Biochemist: The target is the sulfur relay protein TusB/DsrH from Simiduia: MNALHLLNRTREHPAFSQCLRTAPGNTLLLLADAVYELQDANSPLWRLAGTRLLALEPDILARGVAPANAVESLSYDDFVLLTTQHRPIVSWY

The starting minibinder is: DLDEEIEELEKKEKKYFKKSSKYYKEFIKKLKEAIEAVEDDEEEAKEILKDYQEALEIIIESKKANQ

Structure prediction before any mutation:
């Protein structure tokens, strides 16, 4: 069962790069302000090999984010289901 | 006590995420199943509970922030 990485930081915070080093081969969900990274077509998020990249839809909509590329987005209900399908859950705050 | 912590998590879930979502009932059911599967490893059970507690708190905080 793959790990679920939760990231709520943008590239200016050390947690961002730390998360990206461990995310390959796992699932990465962007939360809160981290969804702003999706607006930048040059974000390193788009180049993560073997990573399932996800974003929380309510956070995208609340911030008016327009993703530069296609990205899978989750409702709150989808997030609840996702947490039951992964172990461990790792937070990068 | 794990049973008490699970009850508290269930109460918090009912307070914030009542009948509008079928997945929150599944959430508690899956938590109990996961803890039961590792019942002879108390430390792993505590880590599983911690993961579920964190997940619920994230949703609560996101809903508050996005209102």
């Amino acid at each position: 069962m793959n790990a679920l990485h939760l990231l709520n930081r943008t590239r200016e915070h050390p947690a961002f790069s730390q998360c990206l080093r461990t995310a390959p081969g796992n699932t990465l969900l962007l939360l809160a302000d981290a969804v702003y990274e999706l607006q930048d077509a040059n974000s390193p998020l788009w180049r993560l090999a073997g990573t399932r990249l996800l974003a929380l839809e309510p956070d995208i909509l609340a911030r008016g984010v327009a993703p530069a590329n296609a990205v899978e987005s989750l409702s709150y209900d989808d997030f609840v289901l996702l947490t039951t399908q992964h172990r461990p859950i790792v937070s990068w705050y | 006590d794990l049973d008490e912590e699970i009850e508290e998590l269930e109460k918090k879930e009912k307070k914030y995420f009542k009948k509008s979502s079928k997945y929150y009932k599944e959430f508690i059911k899956k938590l109990k199943e996961a803890i039961e599967a590792v019942e002879d490893d108390e430390e792993e059970a505590k880590e599983i509970l911690k993961d579920y507690q964190e997940a619920l708190e994230i949703i609560i905080e996101s809903k508050k922030a996005n209102q």

Structural biologist: Every interface here is a computed model, and every binding effect is predicted from it rather than measured.

Biochemist: How does S21H+N66R compare with the starting baseline?

Structural biologist: Its predicted affinity falls far short. Binder S21 normally hydrogen-bonds to target D77, and binder N66 to target D59 and Y76. Larger side chains may disrupt these bonds, but the mutant cannot be placed reliably.

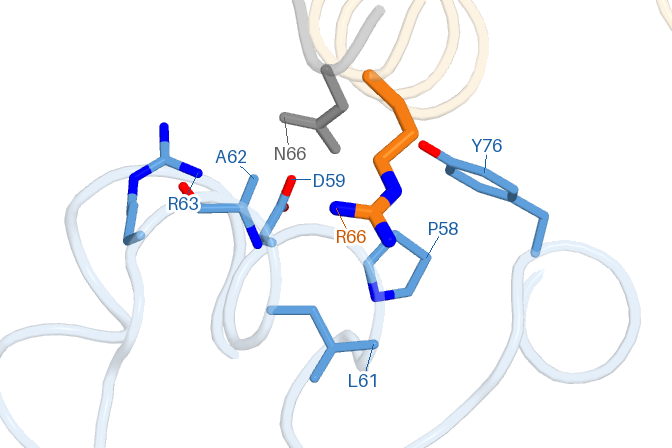
N66R near target D59, A62 and Y76, with the old side chain gray, the new orange and target residues blue. In every panel, a dashed line is a polar contact in that particular model; a bond that most other predictions lack is treated as absent in the text.

Biochemist: Does Y23F+K63L affect binding?

Structural biologist: It seems to: predicted binding weakens. In the baseline, binder Y23 rests against target D77 and L81, and binder K63 against target Y76. Both mutations remove polar groups, but an uncertain pose leaves the cause open.

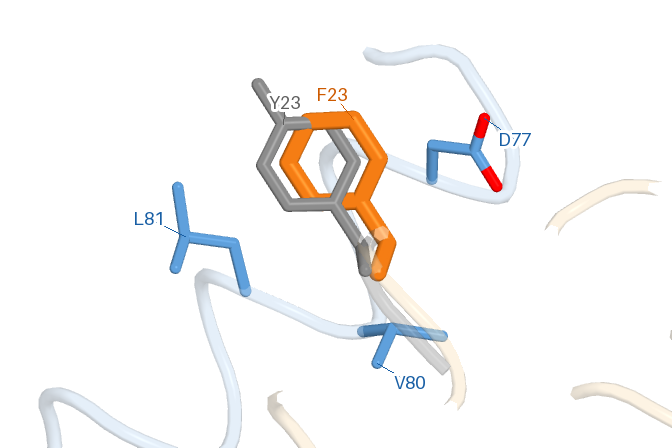
Y23F near target D77, V80 and L81.

Biochemist: Does Y23F+D51E+K63Y raise, lower or preserve binding?

Structural biologist: It raises predicted binding and becomes the baseline. The longer E51 keeps the hydrogen bond to target I89's backbone, adding a salt bridge to target R87 and contact with neighbouring P88. Binder F23 meets the target's hydrophobic V80, and binder Y63 lies against target Y76. No mutation can be credited alone.

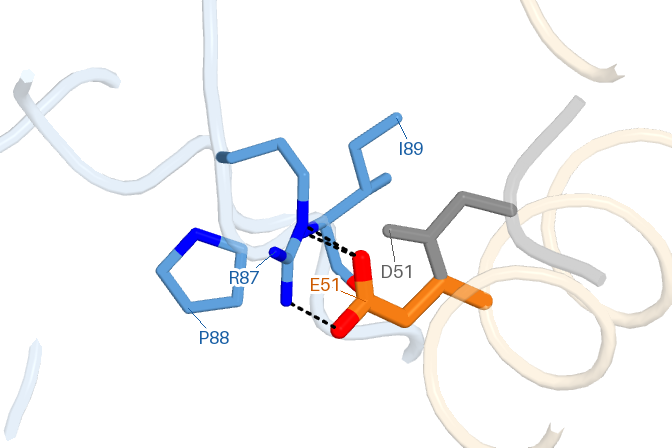
D51E near target R87, P88 and I89.

Biochemist: Would you expect K30N+I48L+S62R to help?

Structural biologist: No, it is expected to hinder binding severely. Binder N30 hydrogen-bonds to target T84, and L48 retains contact with target R87. Binder R62 trades serine's hydrogen bond to target D59 for a salt bridge, but approaches target R63, where charge repulsion may outweigh the gain.

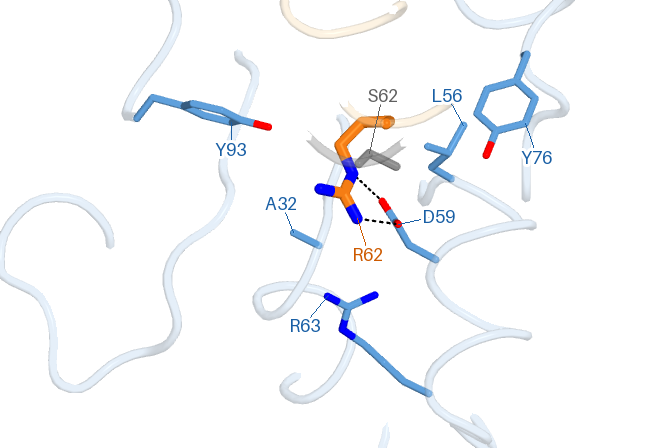
S62R near target D59, R63 and Y76.

Biochemist: In which direction does I48V+E51A push binding?

Structural biologist: Downward in the prediction, and the binder sits differently. The shorter V48 loses target R87, while A51 gives up both the salt bridge and the bond to target I89. These two positions probably help anchor the binder's third helix.

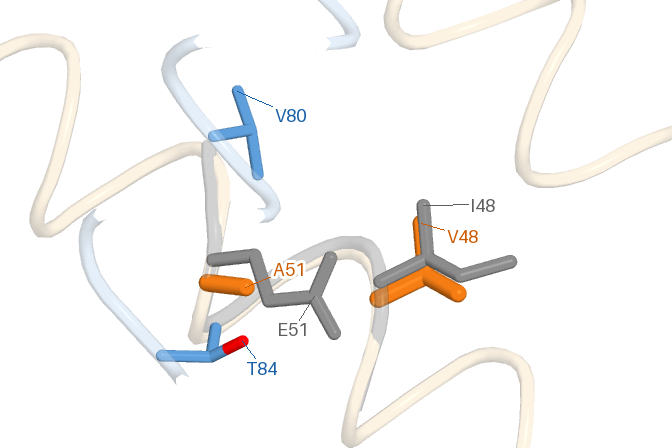
E51A+I48V near target V80 and T84, with the old binder overlaid on the new pose.

Biochemist: Does E44L+E51D favour or disfavour binding?

Structural biologist: It strongly disfavours predicted binding. Both glutamates form salt bridges with target R87, and the mutant keeps neither. Leucine has no charge, and aspartate appears too short, though it still touches target I89.

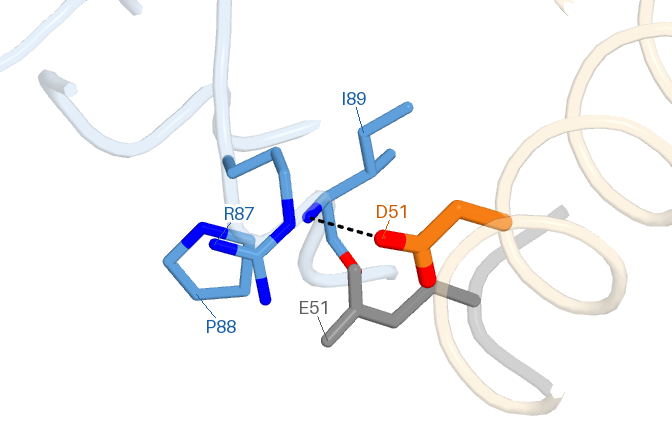
E51D near target R87, P88 and I89.

Biochemist: How does E54R+A55N+I58V compare with the baseline?

Structural biologist: It falls far short in predicted affinity, with no dependable pose. Binder E54 ordinarily touches target Y93, A55 lies near target F79 and I89, and I58 nestles among target L6, L31 and Y93. Crowding at 55 or reduced hydrophobic packing at 58 could contribute.

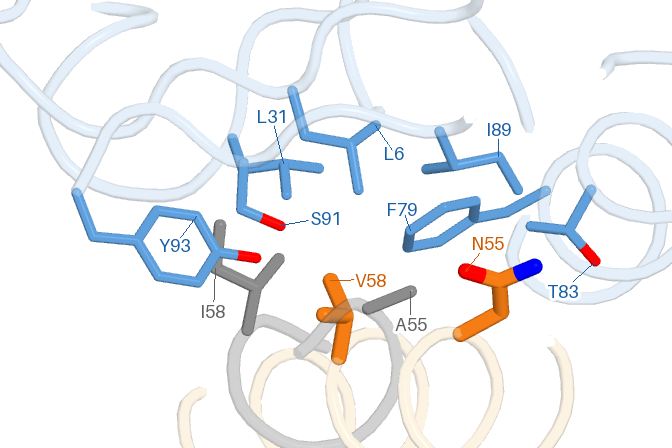
I58V+A55N near target L6, L31, F79 and Y93.

Biochemist: Tell me whether I48P+Y63P affects binding.

Structural biologist: Predicted binding weakens sharply. Binder I48 and Y63 contact target R87 and Y76, respectively, from the third helix. Proline lacks the backbone hydrogen a helix needs, so distortion may explain why no clear pose emerges.

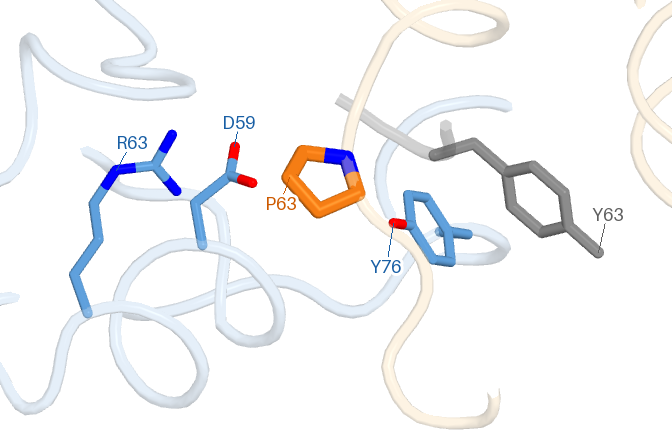
Y63P overlaid on the earlier pose, near target D59, R63 and Y76.

Biochemist: Is binding raised, lowered or preserved by K30I+A55L?

Structural biologist: Greatly lowered, in the prediction. Binder K30 leans on target T84, while A55 only grazes the surface around target F79 and I89. That gap may be too small for leucine, although the mutant's placement is uncertain.

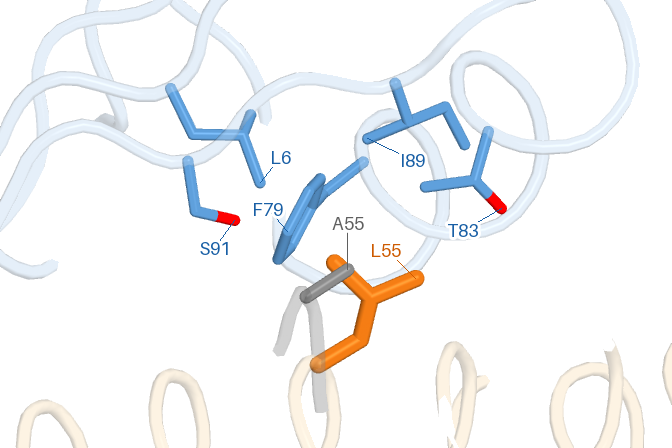
A55L near target L6, F79, I89 and S91.

Biochemist: Should S20K+K30A help the binder engage?

Structural biologist: Yes, it is predicted to help greatly, and it becomes the baseline. Binder A30 still touches target T84, while K20, in a loop, brushes target Y76 and D77. The backbone of binder K22 gains a hydrogen bond to target D77. Trimming residue 30 may let the second helix settle better, but neither mutation is tried alone.

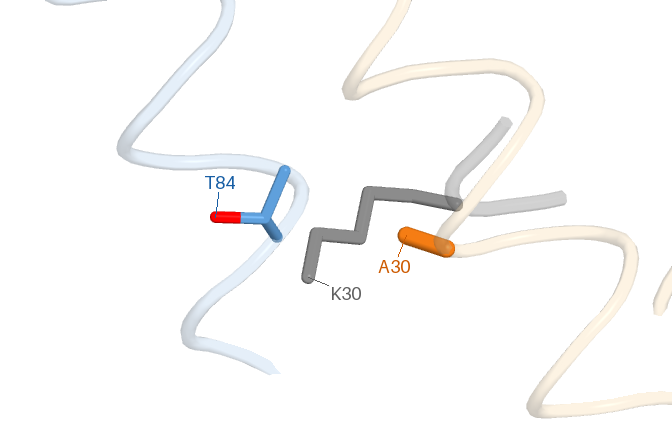
K30A beside target T84.

Biochemist: Which way does E54Q+A55H move binding?

Structural biologist: Steeply downward, by prediction, without a trustworthy pose. Glutamine removes a charge beside target Y93, and histidine puts a ring where alanine faces target L6 and I89. Enlarging binder residue 55 again accompanies a loss, suggesting limited room.

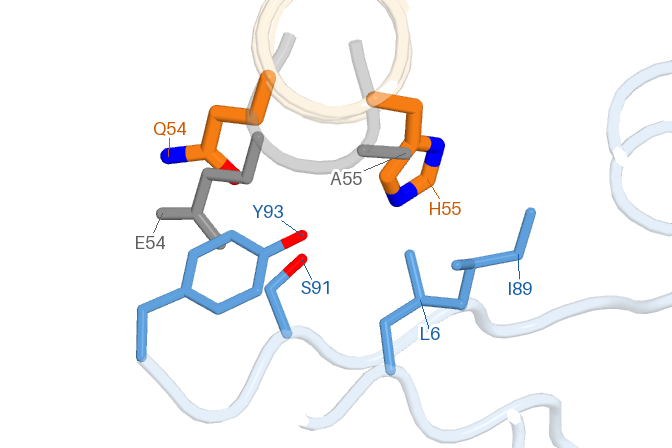
A55H+E54Q near target L6, I89, S91 and Y93.

Biochemist: Comment on whether F23Y+E54D+S62Y favours binding.

Structural biologist: It heavily disfavours modelled binding. Binder F23 ordinarily touches target D77, V80 and L81, E54 touches target Y93, and S62 hydrogen-bonds to target D59. Tyrosine may be too bulky at 62, but the new contacts are unresolved.

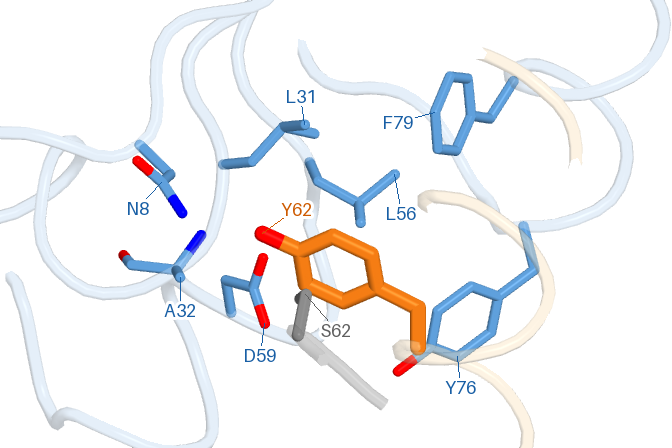
S62Y near target L31, D59 and Y76.

Biochemist: How does S21P+I59A measure up?

Structural biologist: It falls short of the baseline's predicted affinity. Binder residues 21 and 22 both lose hydrogen bonds to target D77. Shortening binder I59 also gives up packing against target L56 and Y76, leaving only F79. Either loss could matter.

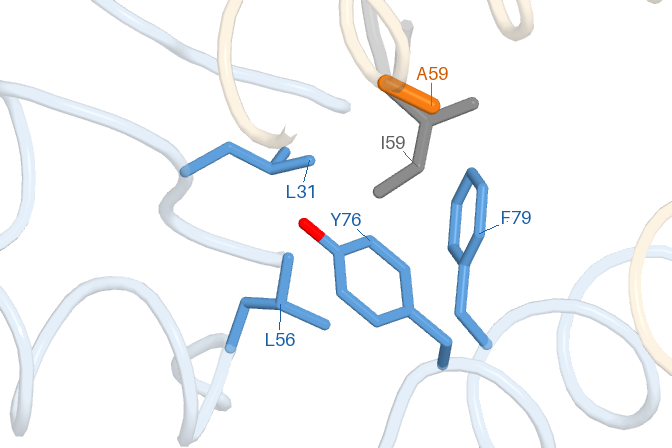
I59A near target L56, Y76 and F79.

Biochemist: Does E13L+E61D change binding?

Structural biologist: It seems to: predicted binding improves, making this the baseline. Neither position contacts the target steadily, before or after, so direct contacts don't explain it. Elsewhere, binder F23 gains target Y76, and binder F27 gains target F79 and V80.

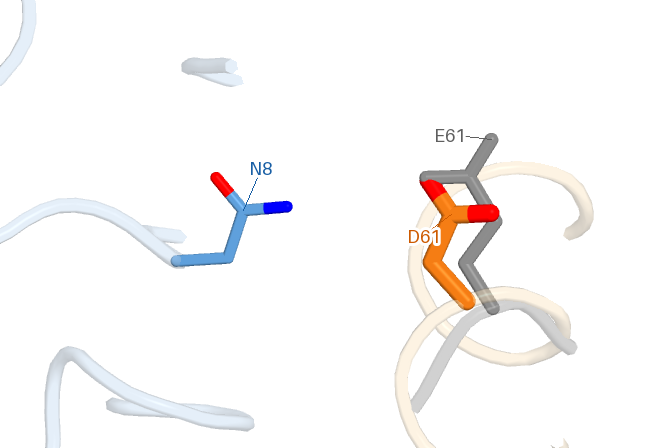
E61D near target N8.

Biochemist: Indicate whether E26N+E54N+I59A+A65S raises, lowers or preserves binding.

Structural biologist: It raises predicted binding, and all four mutations carry forward. Binder N54 hydrogen-bonds to target Y93, S65 to target R63, and the unchanged D61 to target N8. Binder residue 26 still only skims target V80. The new bonds may offset A59's reduced packing against target Y76 and F79.

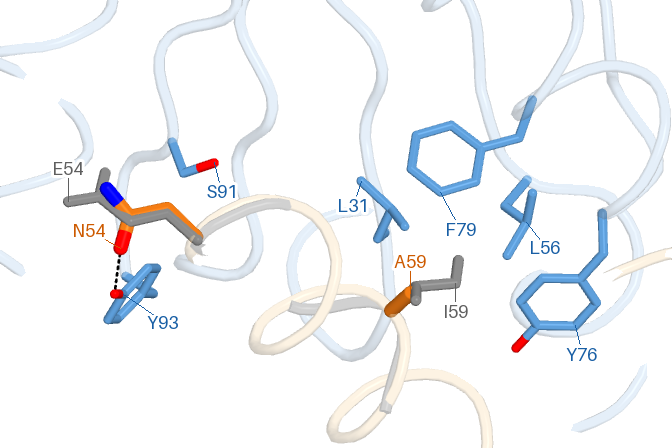
I59A+E54N near target Y76, F79 and Y93.

Biochemist: Would A30V+Y63I help engagement?

Structural biologist: No, it is expected to hinder it badly. Binder V30 presses against target V80 and T84, while binder F27 loses target V80, perhaps nudged away by the added bulk. Binder I63 still touches target Y76, but its backbone hydrogen bond there disappears.

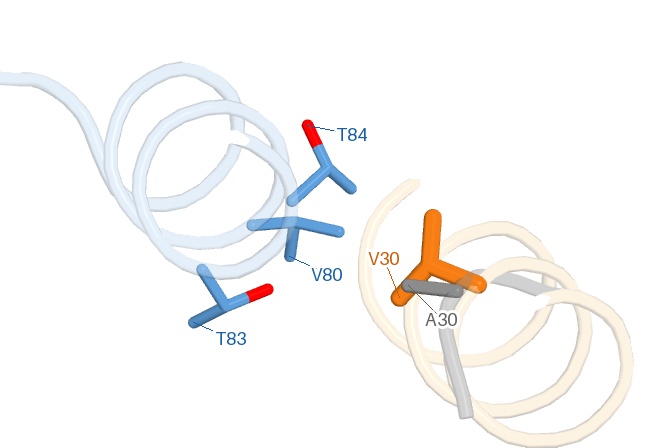
A30V near target V80, T83 and T84.

Biochemist: Where does F23Y+D61E push binding?

Structural biologist: Far downward, in the model. Binder Y23 leaves target V80 for D77, perhaps because its hydroxyl suits a polar neighbour. Binder E61 keeps the bond to target N8, but binder S62 and Y63 lose their hydrogen bonds to target Y76.

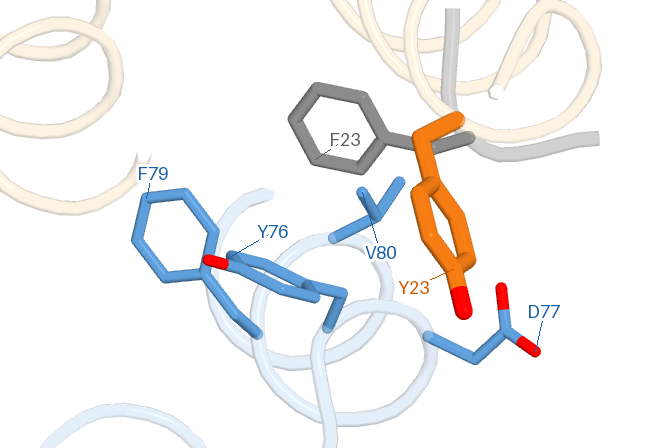
F23Y near target Y76, D77 and V80.

Biochemist: Does L2I+Y24A favour or disfavour binding?

Structural biologist: Neither: predicted binding is about the same, so the baseline stays. These positions, in the binder's first and second helices, make no lasting target contact with either the old or new side chains.

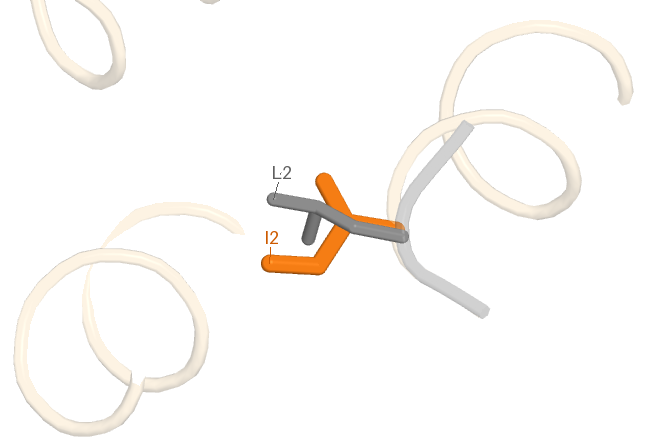
L2I, with no target residue near enough to draw.

Biochemist: How does K20E+E44L compare with the baseline?

Structural biologist: Its predicted affinity falls short. Binder E20 largely loses lysine's contact with target Y76, and L44 cannot form the salt bridge to target R87. Binder E47 pairs with that arginine instead, apparently without making up for the losses.

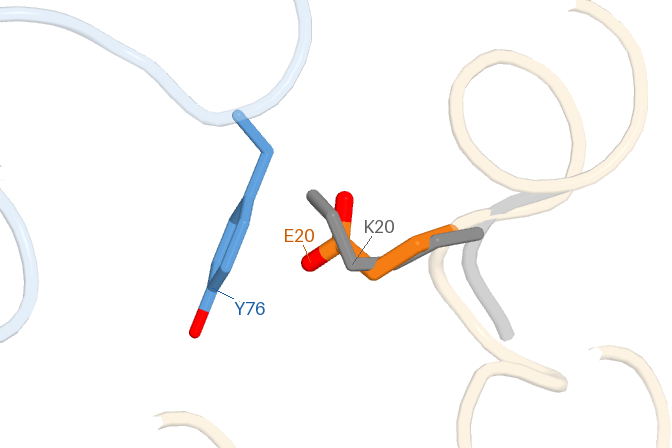
K20E beside target Y76.

Biochemist: Which design is best overall?

Structural biologist: The one carrying E13L+S20K+Y23F+E26N+K30A+D51E+E54N+I59A+E61D+K63Y+A65S. It is predicted to bind far better than the start, with a confidently modelled interface.

Its sequence is: DLDEEIEELEKKLKKYFKKKSKFYKNFIKALKEAIEAVEDDEEEAKEILKEYQNALEIAIDSYKSNQ

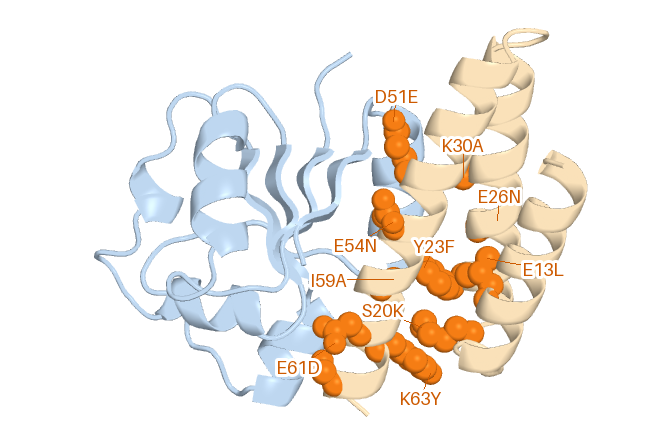
The final complex, with the target pale blue, the binder pale orange and side chains that differ from the start as orange spheres.

Biochemist: What does this target want from a binder?

Structural biologist: The predictions favour an interface carried mainly by the binder's third helix. At one end, E44, I48 and E51 surround target R87, supplying long acidic side chains and hydrophobic packing. In the middle, binder Y52 engages target T83 and I89, and hydrophobic I58 covers target L6 and L31. Short polar side chains supply hydrogen bonds: N54 to target Y93, D61 to target N8, S65 to target R63, and S62 and N66 to target D59 and Y76.

They also favour phenylalanines at binder 23 and 27 against target V80, binder K20 and Y63 against target Y76, and small alanines at binder 30 and 55. They argue against bulk at binder 55 or 62, branching at 30, proline in the third helix, and removing the acids around target R87. Because the mutations come in groups, each single-position preference remains an inference.